# A nanobody against a Shewanella thermonuclease family protein

The target, a thermonuclease family protein from Shewanella: MMSSASTSLLSPIACIWVLQLFSISSQSLAVTQPHVTVSQVVSIYDGDSITVNVDEWPPFLGEKITVRVKGIDTPELRGKCDMEIQQARMAKQFTVSKVRNANIITLSGIERGKYFRVIADVSLDGVDLGDLLLNAGLAIPYNGEKKPDWCK

The starting nanobody, numbered straight along its chain rather than by an antibody scheme: QVQLVESGGGLVQPGGSLRLSCAASGFTSSIKAMAWFRQAPGKEREGVSWLFIREDFTTYVDSVKDRFTISRHNANNTVYLQMNMLKPEDTAIYYCAASDKSLIAPSSSKFAYWGQGTQVTVSS

Here is the predicted structure of the unmutated complex.
Amino acid sequence: MMSSASTSLLSPIACIWVLQLFSISSQSLAVTQPHVTVSQVVSIYDGDSITVNVDEWPPFLGEKITVRVKGIDTPELRGKCDMEIQQARMAKQFTVSKVRNANIITLSGIERGKYFRVIADVSLDGVDLGDLLLNAGLAIPYNGEKKPDWCK
Amino acid sequence: QVQLVESGGGLVQPGGSLRLSCAASGFTSSIKAMAWFRQAPGKEREGVSWLFIREDFTTYVDSVKDRFTISRHNANNTVYLQMNMLKPEDTAIYYCAASDKSLIAPSSSKFAYWGQGTQVTVSS
């Protein structure tokens, strides 16, 4: 009867287990987006686009910046039909009315847009302009999907 | 479920004024917008003025801007159209309309409730 004391063969298995237990648990820190105060409203192009000054920013960034209201779309002022154009005018006049009556305007959730525009949440005295437009039925939710046919 | 009754139409000379009223009854708490439309003989019905109730926002078609004023008296669910500096071109049947929909467009197709209309005639 060959009794082999092969107990020395168990050591290599223990080393393998130590190397496999490392997992990186990544937790994203919750980051509150910075808020910036609009210093001046320069112009309002349509329901979802305004031009502002932000004096807190360097002039090459903060002067006459175009802000696109995040997450919504309004009809185009140069739309394909009279219905779209009328809806765009209504949305524009709504944004003009709300912006003119606001004392404090802030931008948050700021993203870089195309053509030196910014995309942001626009707050009017603590009330989100995008939500005001949506609740009035003058905008739709939009994140780059297919745009609606405002003419139908 | 919502009934609208217009009043205040009539005959007036050019440059005159009229005030239209629209009394709403029934389940009026669902109404989100009210509007005035008009239809001249041989023409399509067109929007004149809109009032967004929750938003406290009013707007007008360009042809009546600065002459017409839409307003609402909250206590009695009545909407008014004050029409000043009336012109022969303002001659039409005027309709009150209401919407309970979240997406409101200027088109008549977006308004579910209609009055029977009131005639406005502007002639010398």

Every structure and binding effect described here is a computational prediction, not a measurement.

## The CDR3 and CDR2 loops

The predicted affinity of the Ile104→His variant came out far behind that of the starting design. The binder's Ile104, in CDR3, had only brushed the target's Ala136, Gly137 and Leu138, yet with histidine the complex could not be placed reliably. Such light contacts do not explain so large a loss.

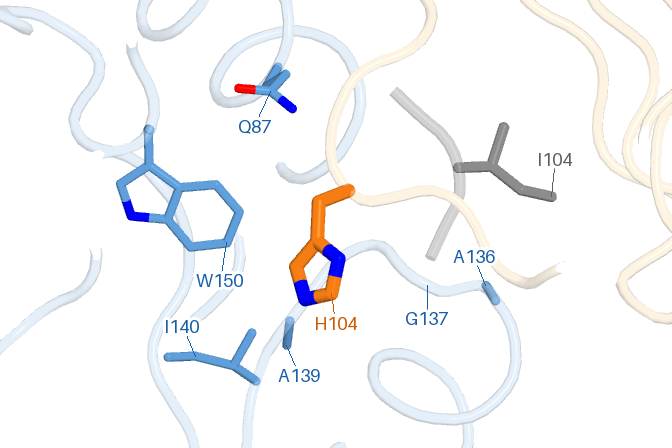
Ile104→His overlaid on the earlier pose near the target's Ala136 and Gly137, with the old side chain gray, the new one orange and target residues blue. Only one of the repeated predictions is pictured each time, with dashes for its possible hydrogen bonds; some don't hold up in repeat predictions, and the text doesn't count them.

As a result of Trp50→Tyr/Phe52→Leu/Ser102→Thr, predicted affinity fell sharply. In the binder's CDR2, Trp50 and Phe52 had both rested on the target's Met90, with Phe52 also reaching Ala136 and Leu138. Ser102, in CDR3, had made a backbone hydrogen bond to the target's Gly137. No dependable pose emerged. Smaller side chains may have covered the greasy methionine less well, but the three effects could not be separated.

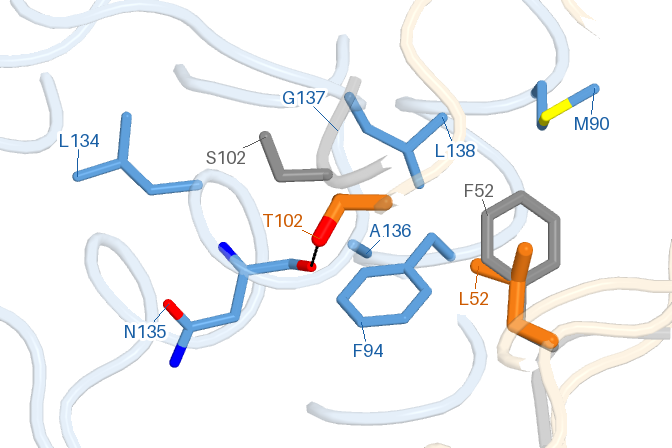
Phe52→Leu and Ser102→Thr beside the target's Met90, Gly137 and Leu138.

With Ala33→Val/Leu103→Ser/Ile104→Leu in place, the target was predicted to be engaged better than by the starting design. The binder's new Leu104 lay against the target's Gln87 and Trp150 and formed a backbone hydrogen bond with Gly137. Ser103 only grazed that glycine, where leucine had made firmer contact, and the binder's Ala105 left Gln87. Position 33, in CDR1, had no consistent contact before or after. Leucine's reach was a plausible contributor, though not isolated here, and all three substitutions were carried forward.

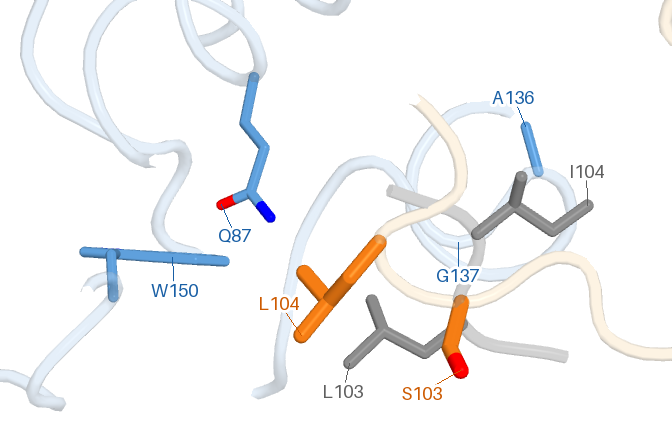
Ile104→Leu and Leu103→Ser with the target's Gln87, Gly137 and Trp150.

## CDR3 around the target's Gly137 and Trp150

With Ser103→Arg, the binder was predicted to grip the target better, and this became the best design so far. Serine had skimmed only the target's Gly137, while the longer arginine also brushed Ile140 and Trp150. That reach may have helped, but the contacts were faint and gave no sign that the charge mattered.

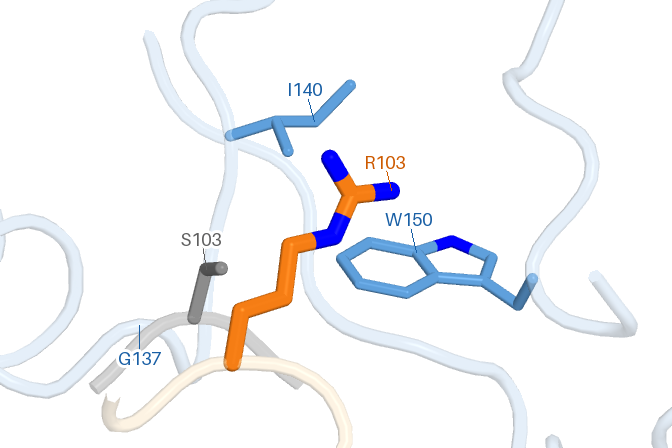
Ser103→Arg with the target's Gly137, Ile140 and Trp150.

The computed affinity of the Ser102→Gly/Arg103→Lys variant fell far short of the best design so far. In that design, the binder's Ser102 hydrogen-bonded to the backbone of the target's Ala136; glycine made a backbone bond to Gly137 instead. Lys103 kept the positive charge but no longer reached the target's Ile140 or Trp150, and the binder's Ala105 came off the target's Met90. Losing the serine hydroxyl may have loosened the loop, although the lysine could share responsibility.

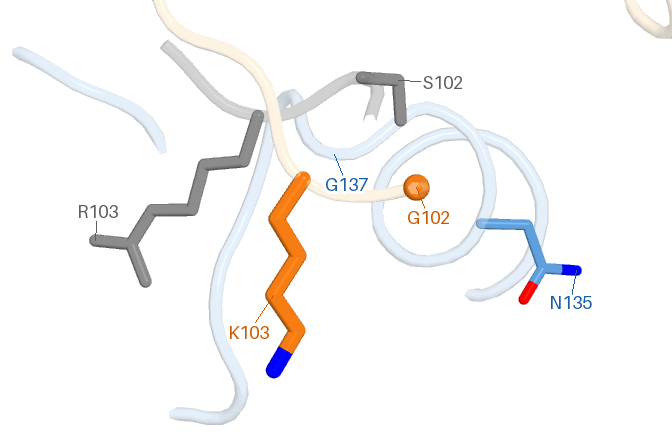
Ser102→Gly and Arg103→Lys near the target's Asn135 and Gly137, with the old binder overlaid on the new pose.

After Leu104→Tyr/Ser107→Gly, predicted affinity held about level. The binder's Tyr104 kept leucine's contacts with the target's Met83 and Gln87 and added Trp150 and Lys152, while Arg103 gained a hydrogen bond to the backbone of the target's Ala139. Gly107, however, only grazed Met83, which serine had leaned on. Gains and losses may have cancelled, and neither substitution was kept.

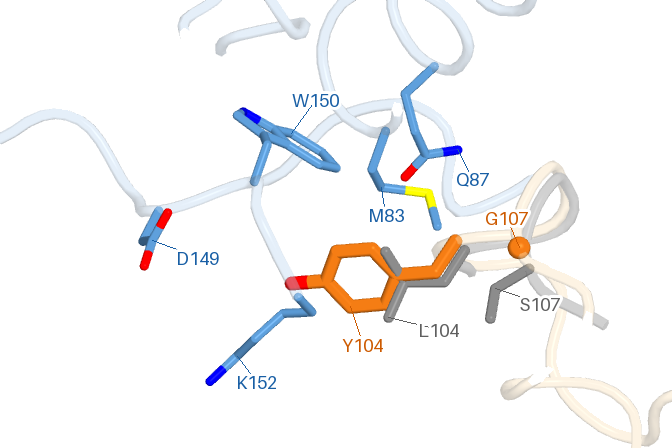
Leu104→Tyr and Ser107→Gly with the target's Met83, Gln87, Trp150 and Lys152.

With Ser102→Phe in place, the modelled binder engaged the target far worse than the best design so far did. The ring settled against the target's Leu134 and Asn135, but the hydrogen bond to Ala136 was gone. Further along the binder's loop, Ala105 lost the target's Met90 and Pro106 lost Met83. This lone substitution suggested that serine helped seat the whole loop, a job that added hydrophobic surface could not replace.

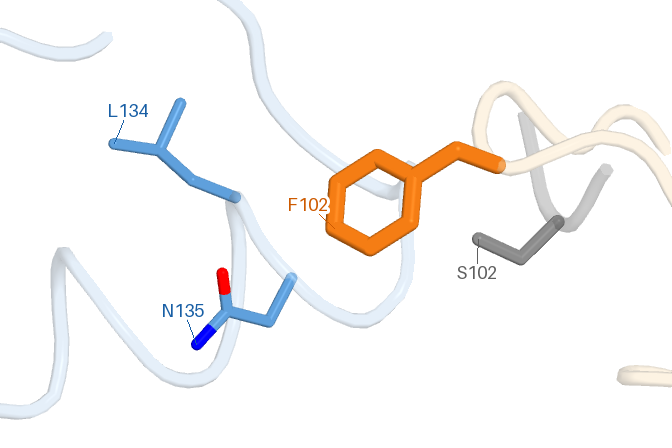
Ser102→Phe beside the target's Leu134 and Asn135, with the old binder overlaid on the new pose.

## The target's helical face, from Met83 to Lys98

With Phe57→Leu/Arg103→Val, the binder was expected to grip the target much less well. Its Phe57, in CDR2, had lain across the target's Gln93, Phe94 and Ser97, while Arg103 had made only glancing contacts. The variant had no trustworthy pose. A flat ring probably suited that stretch of helix better than leucine, but the valine's effect remained unknown.

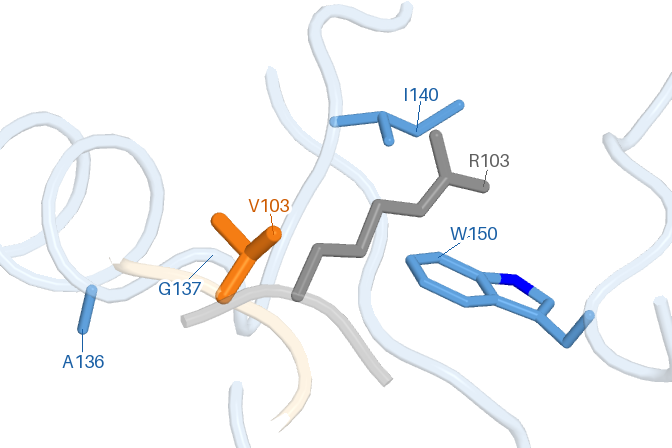
Arg103→Val overlaid on the earlier pose near the target's Gly137, Ile140 and Trp150.

The predicted affinity of the Phe52→Asn/Leu104→Phe/Pro106→Ala variant trailed the best design so far by a wide margin. The binder's Pro106 had nestled among the target's Met83, Gln86, Gln87 and Met90, with Phe52 also on Met90 and Leu104 on Met83 and Gln87. No convincing complex remained. Asparagine and alanine both offer less nonpolar surface to a methionine, though no single substitution could be blamed.

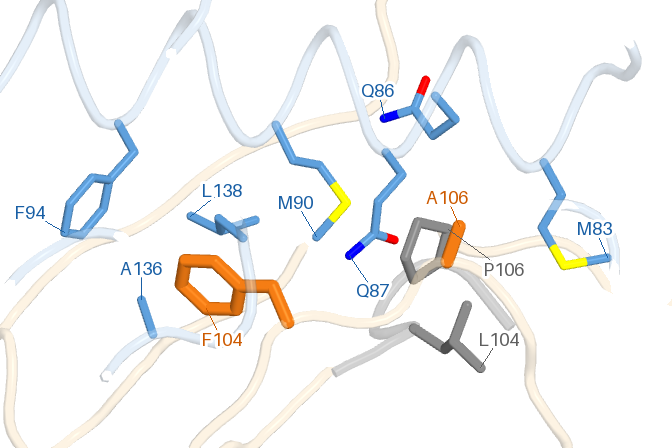
Pro106→Ala and Leu104→Phe with the target's Met83, Gln86, Gln87 and Met90.

As a result of Leu104→Ile, computed affinity decreased. Isoleucine gave up leucine's contacts with the target's Met83 and Gln87 and made a backbone hydrogen bond to Gly137. The binder's Ala105 shifted from the target's Met90 to Gln87, Ser102 lost its bond to Ala136, and Pro106 left Met83. Since the two residues are isomers, shape was the likely cause: isoleucine branches right beside the backbone and may have forced the loop to sit differently.

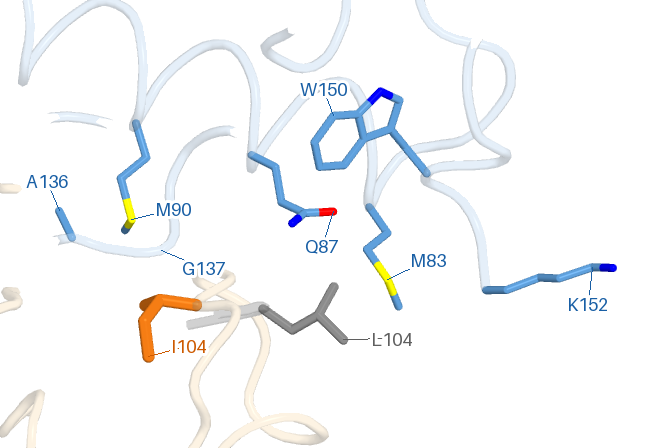
Leu104→Ile with the target's Met83, Gln87 and Gly137.

With Phe57→Met/Ser102→Val/Pro106→Val in place, predicted engagement was far poorer than for the best design so far. The binder had given up the ring on the target's Phe94, the serine bonded to Ala136 and the proline against the Met83 to Met90 stretch. No reliable pose was found. All three replacements were hydrophobic, so greasiness alone did not appear to be enough.

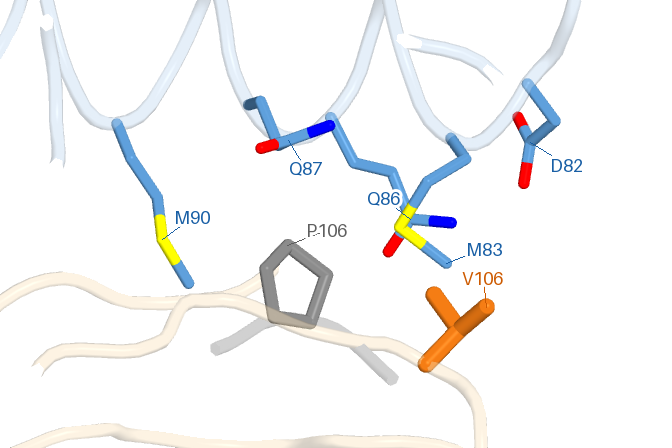
Pro106→Val overlaid on the earlier pose beside the target's Met83, Gln86, Gln87 and Met90.

With Ser102→Met/Pro106→Ser, the modelled grip was much weaker. The binder's Ser106 hydrogen-bonded to the target's Gln87 and the backbone of Met83, and still touched Gln86 and Met90. Met102 traded serine's hydrogen bond for contact with the target's Asn135 and Ala136. Meanwhile the binder's Phe52 and Ala105 both lost Met90. The new hydrogen bonds apparently could not make up for the lost packing, or perhaps for the rigidity of proline.

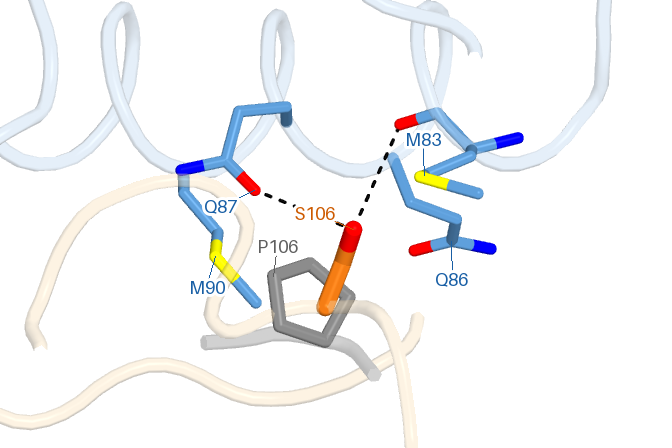
Pro106→Ser with the target's Met83, Gln86, Gln87 and Met90.

In predicted affinity, the Asp56→Gln/Thr59→Gln variant came out far behind the best design so far. In the binder's CDR2, Asp56 had just reached the target's Lys98, and Thr59 had touched Met90 while hydrogen-bonding to Gln93. The variant could not be positioned with confidence. Removing a negative charge near a lysine may have hurt, as may replacing a compact threonine with a long, flexible side chain.

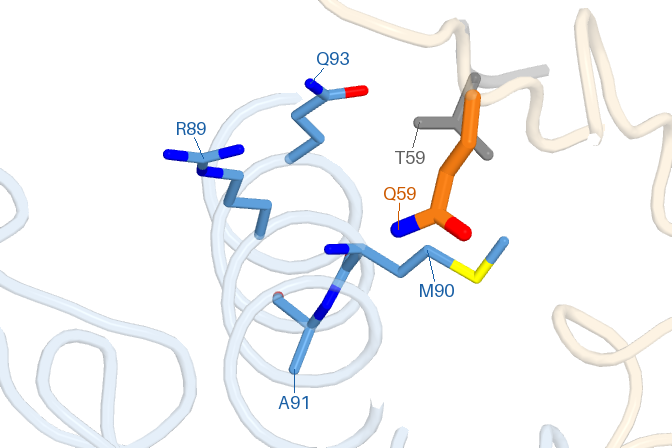
Thr59→Gln overlaid on the earlier pose near the target's Met90 and Gln93.

Following Phe57→Leu/Arg103→Tyr, expected affinity dropped steeply. The binder again lacked its ring over the target's Gln93, Phe94 and Ser97, and again no credible pose emerged. Leu57 had now fared badly alongside two very different residues at position 103, which pointed toward the lost phenylalanine without proving it responsible.

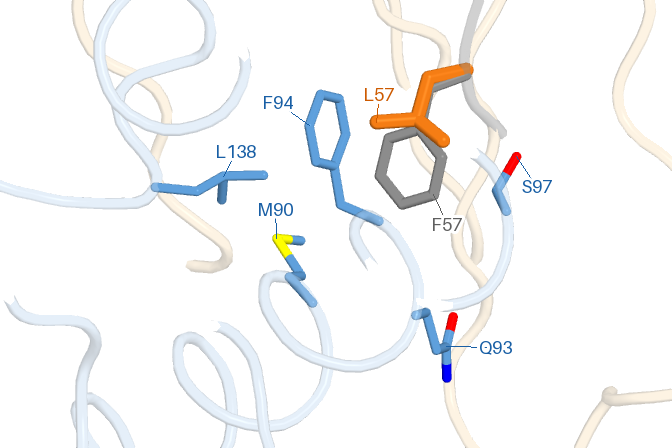
Phe57→Leu overlaid on the earlier pose beside the target's Gln93, Phe94 and Ser97.

## CDR3 positions 103 and 104 and their surroundings

With Arg103→Thr/Phe111→Tyr in place, the target was predicted to be engaged better than by the best design so far, and both substitutions were kept. The binder's Thr103 sat snugly on the target's Gly137, replacing arginine's light touches on Gly137, Ile140 and Trp150. Position 111, also in CDR3, had no lasting target contact with either ring. Closer packing or an indirect effect on the loop could have explained the gain; either way, a positive charge at 103 was not required.

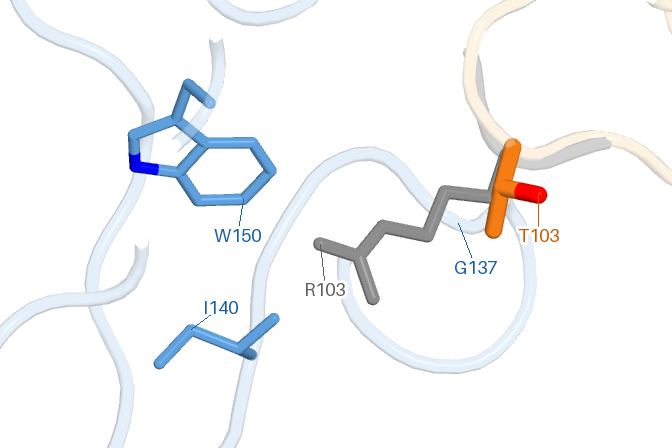
Arg103→Thr with the target's Gly137, Ile140 and Trp150.

With Phe52→Tyr/Leu104→Pro, the binder's predicted hold on the target was far weaker. Tyr52 stayed on the target's Met90 but exchanged Leu138 for Ala136. In the best design so far, Leu104 lightly touched the target's Met83, Gln87, Trp150 and Lys152, whereas proline made no consistent contact. The binder's Ser102 also lost its bond to Ala136, and Ala105 lost Met90. Proline may have bent the loop out of position, though the tyrosine was not tested separately.

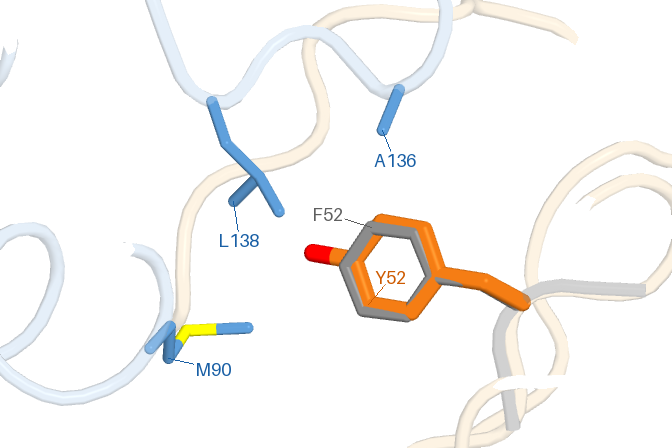
Phe52→Tyr with the target's Met90, Ala136 and Leu138.

The computed affinity of the Leu104→Val variant came out behind the best design so far. Valine grazed only the target's Gln87, falling short of Met83, Trp150 and Lys152. Like isoleucine, it branches next to the backbone, which supported the idea that this position benefited from leucine's shape and reach.

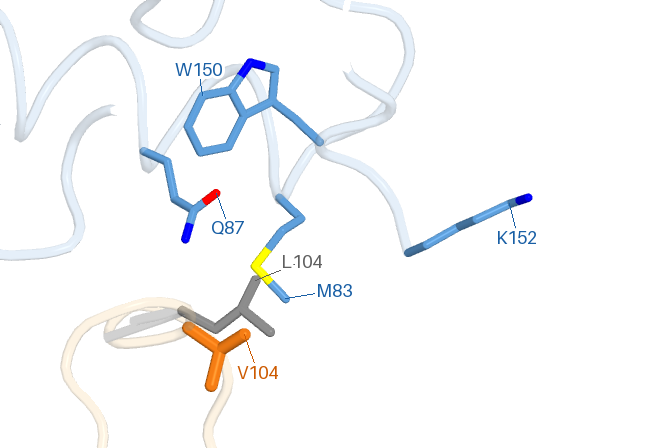
Leu104→Val with the target's Met83, Gln87, Trp150 and Lys152.

## What this target wants from a binder

The best design overall carried Ala33→Val/Leu103→Thr/Ile104→Leu/Phe111→Tyr. Its predicted binding was far stronger than that of the starting design, with a confidently modelled interface.

Its sequence: QVQLVESGGGLVQPGGSLRLSCAASGFTSSIKVMAWFRQAPGKEREGVSWLFIREDFTTYVDSVKDRFTISRHNANNTVYLQMNMLKPEDTAIYYCAASDKSTLAPSSSKYAYWGQGTQVTVSS

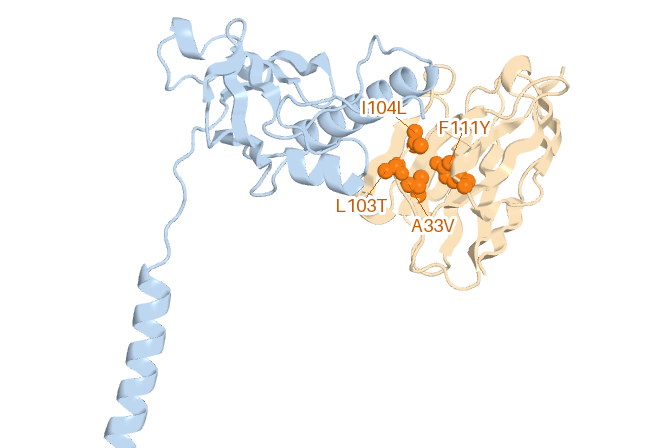
The whole final complex, with the target pale blue, the binder pale orange and side chains that differ from the start shown as orange spheres.

The predictions favor a binder that surrounds the target's Met90, here with Trp50, Phe52, Thr59, Ala105 and Pro106. In CDR2, they favor keeping aromatic rings at 50, 52 and 57, the last covering the target's Gln93, Phe94 and Ser97, and a compact Thr59 that can hydrogen-bond to Gln93. The binder's Glu55, never varied, adds contacts with the target's Phe94, Ala136 and Lys98. In CDR3, they favor proline at 106 against the target's helix, with Ser107 beside it on Met83. These CDR2 and proline preferences rest on combined substitutions, so they are less certain individually.

Single substitutions give firmer support for a small hydrogen-bonding serine at binder position 102, next to the backbone of the target's Ala136, and for leucine at 104. Position 103 accepts differing side chains, with threonine on the target's Gly137 in the best design. The predictions argue against a bulky hydrophobic residue at 102, against histidine, isoleucine or valine at 104, and against new contacts that come at the expense of packing on the target's Met83 and Met90.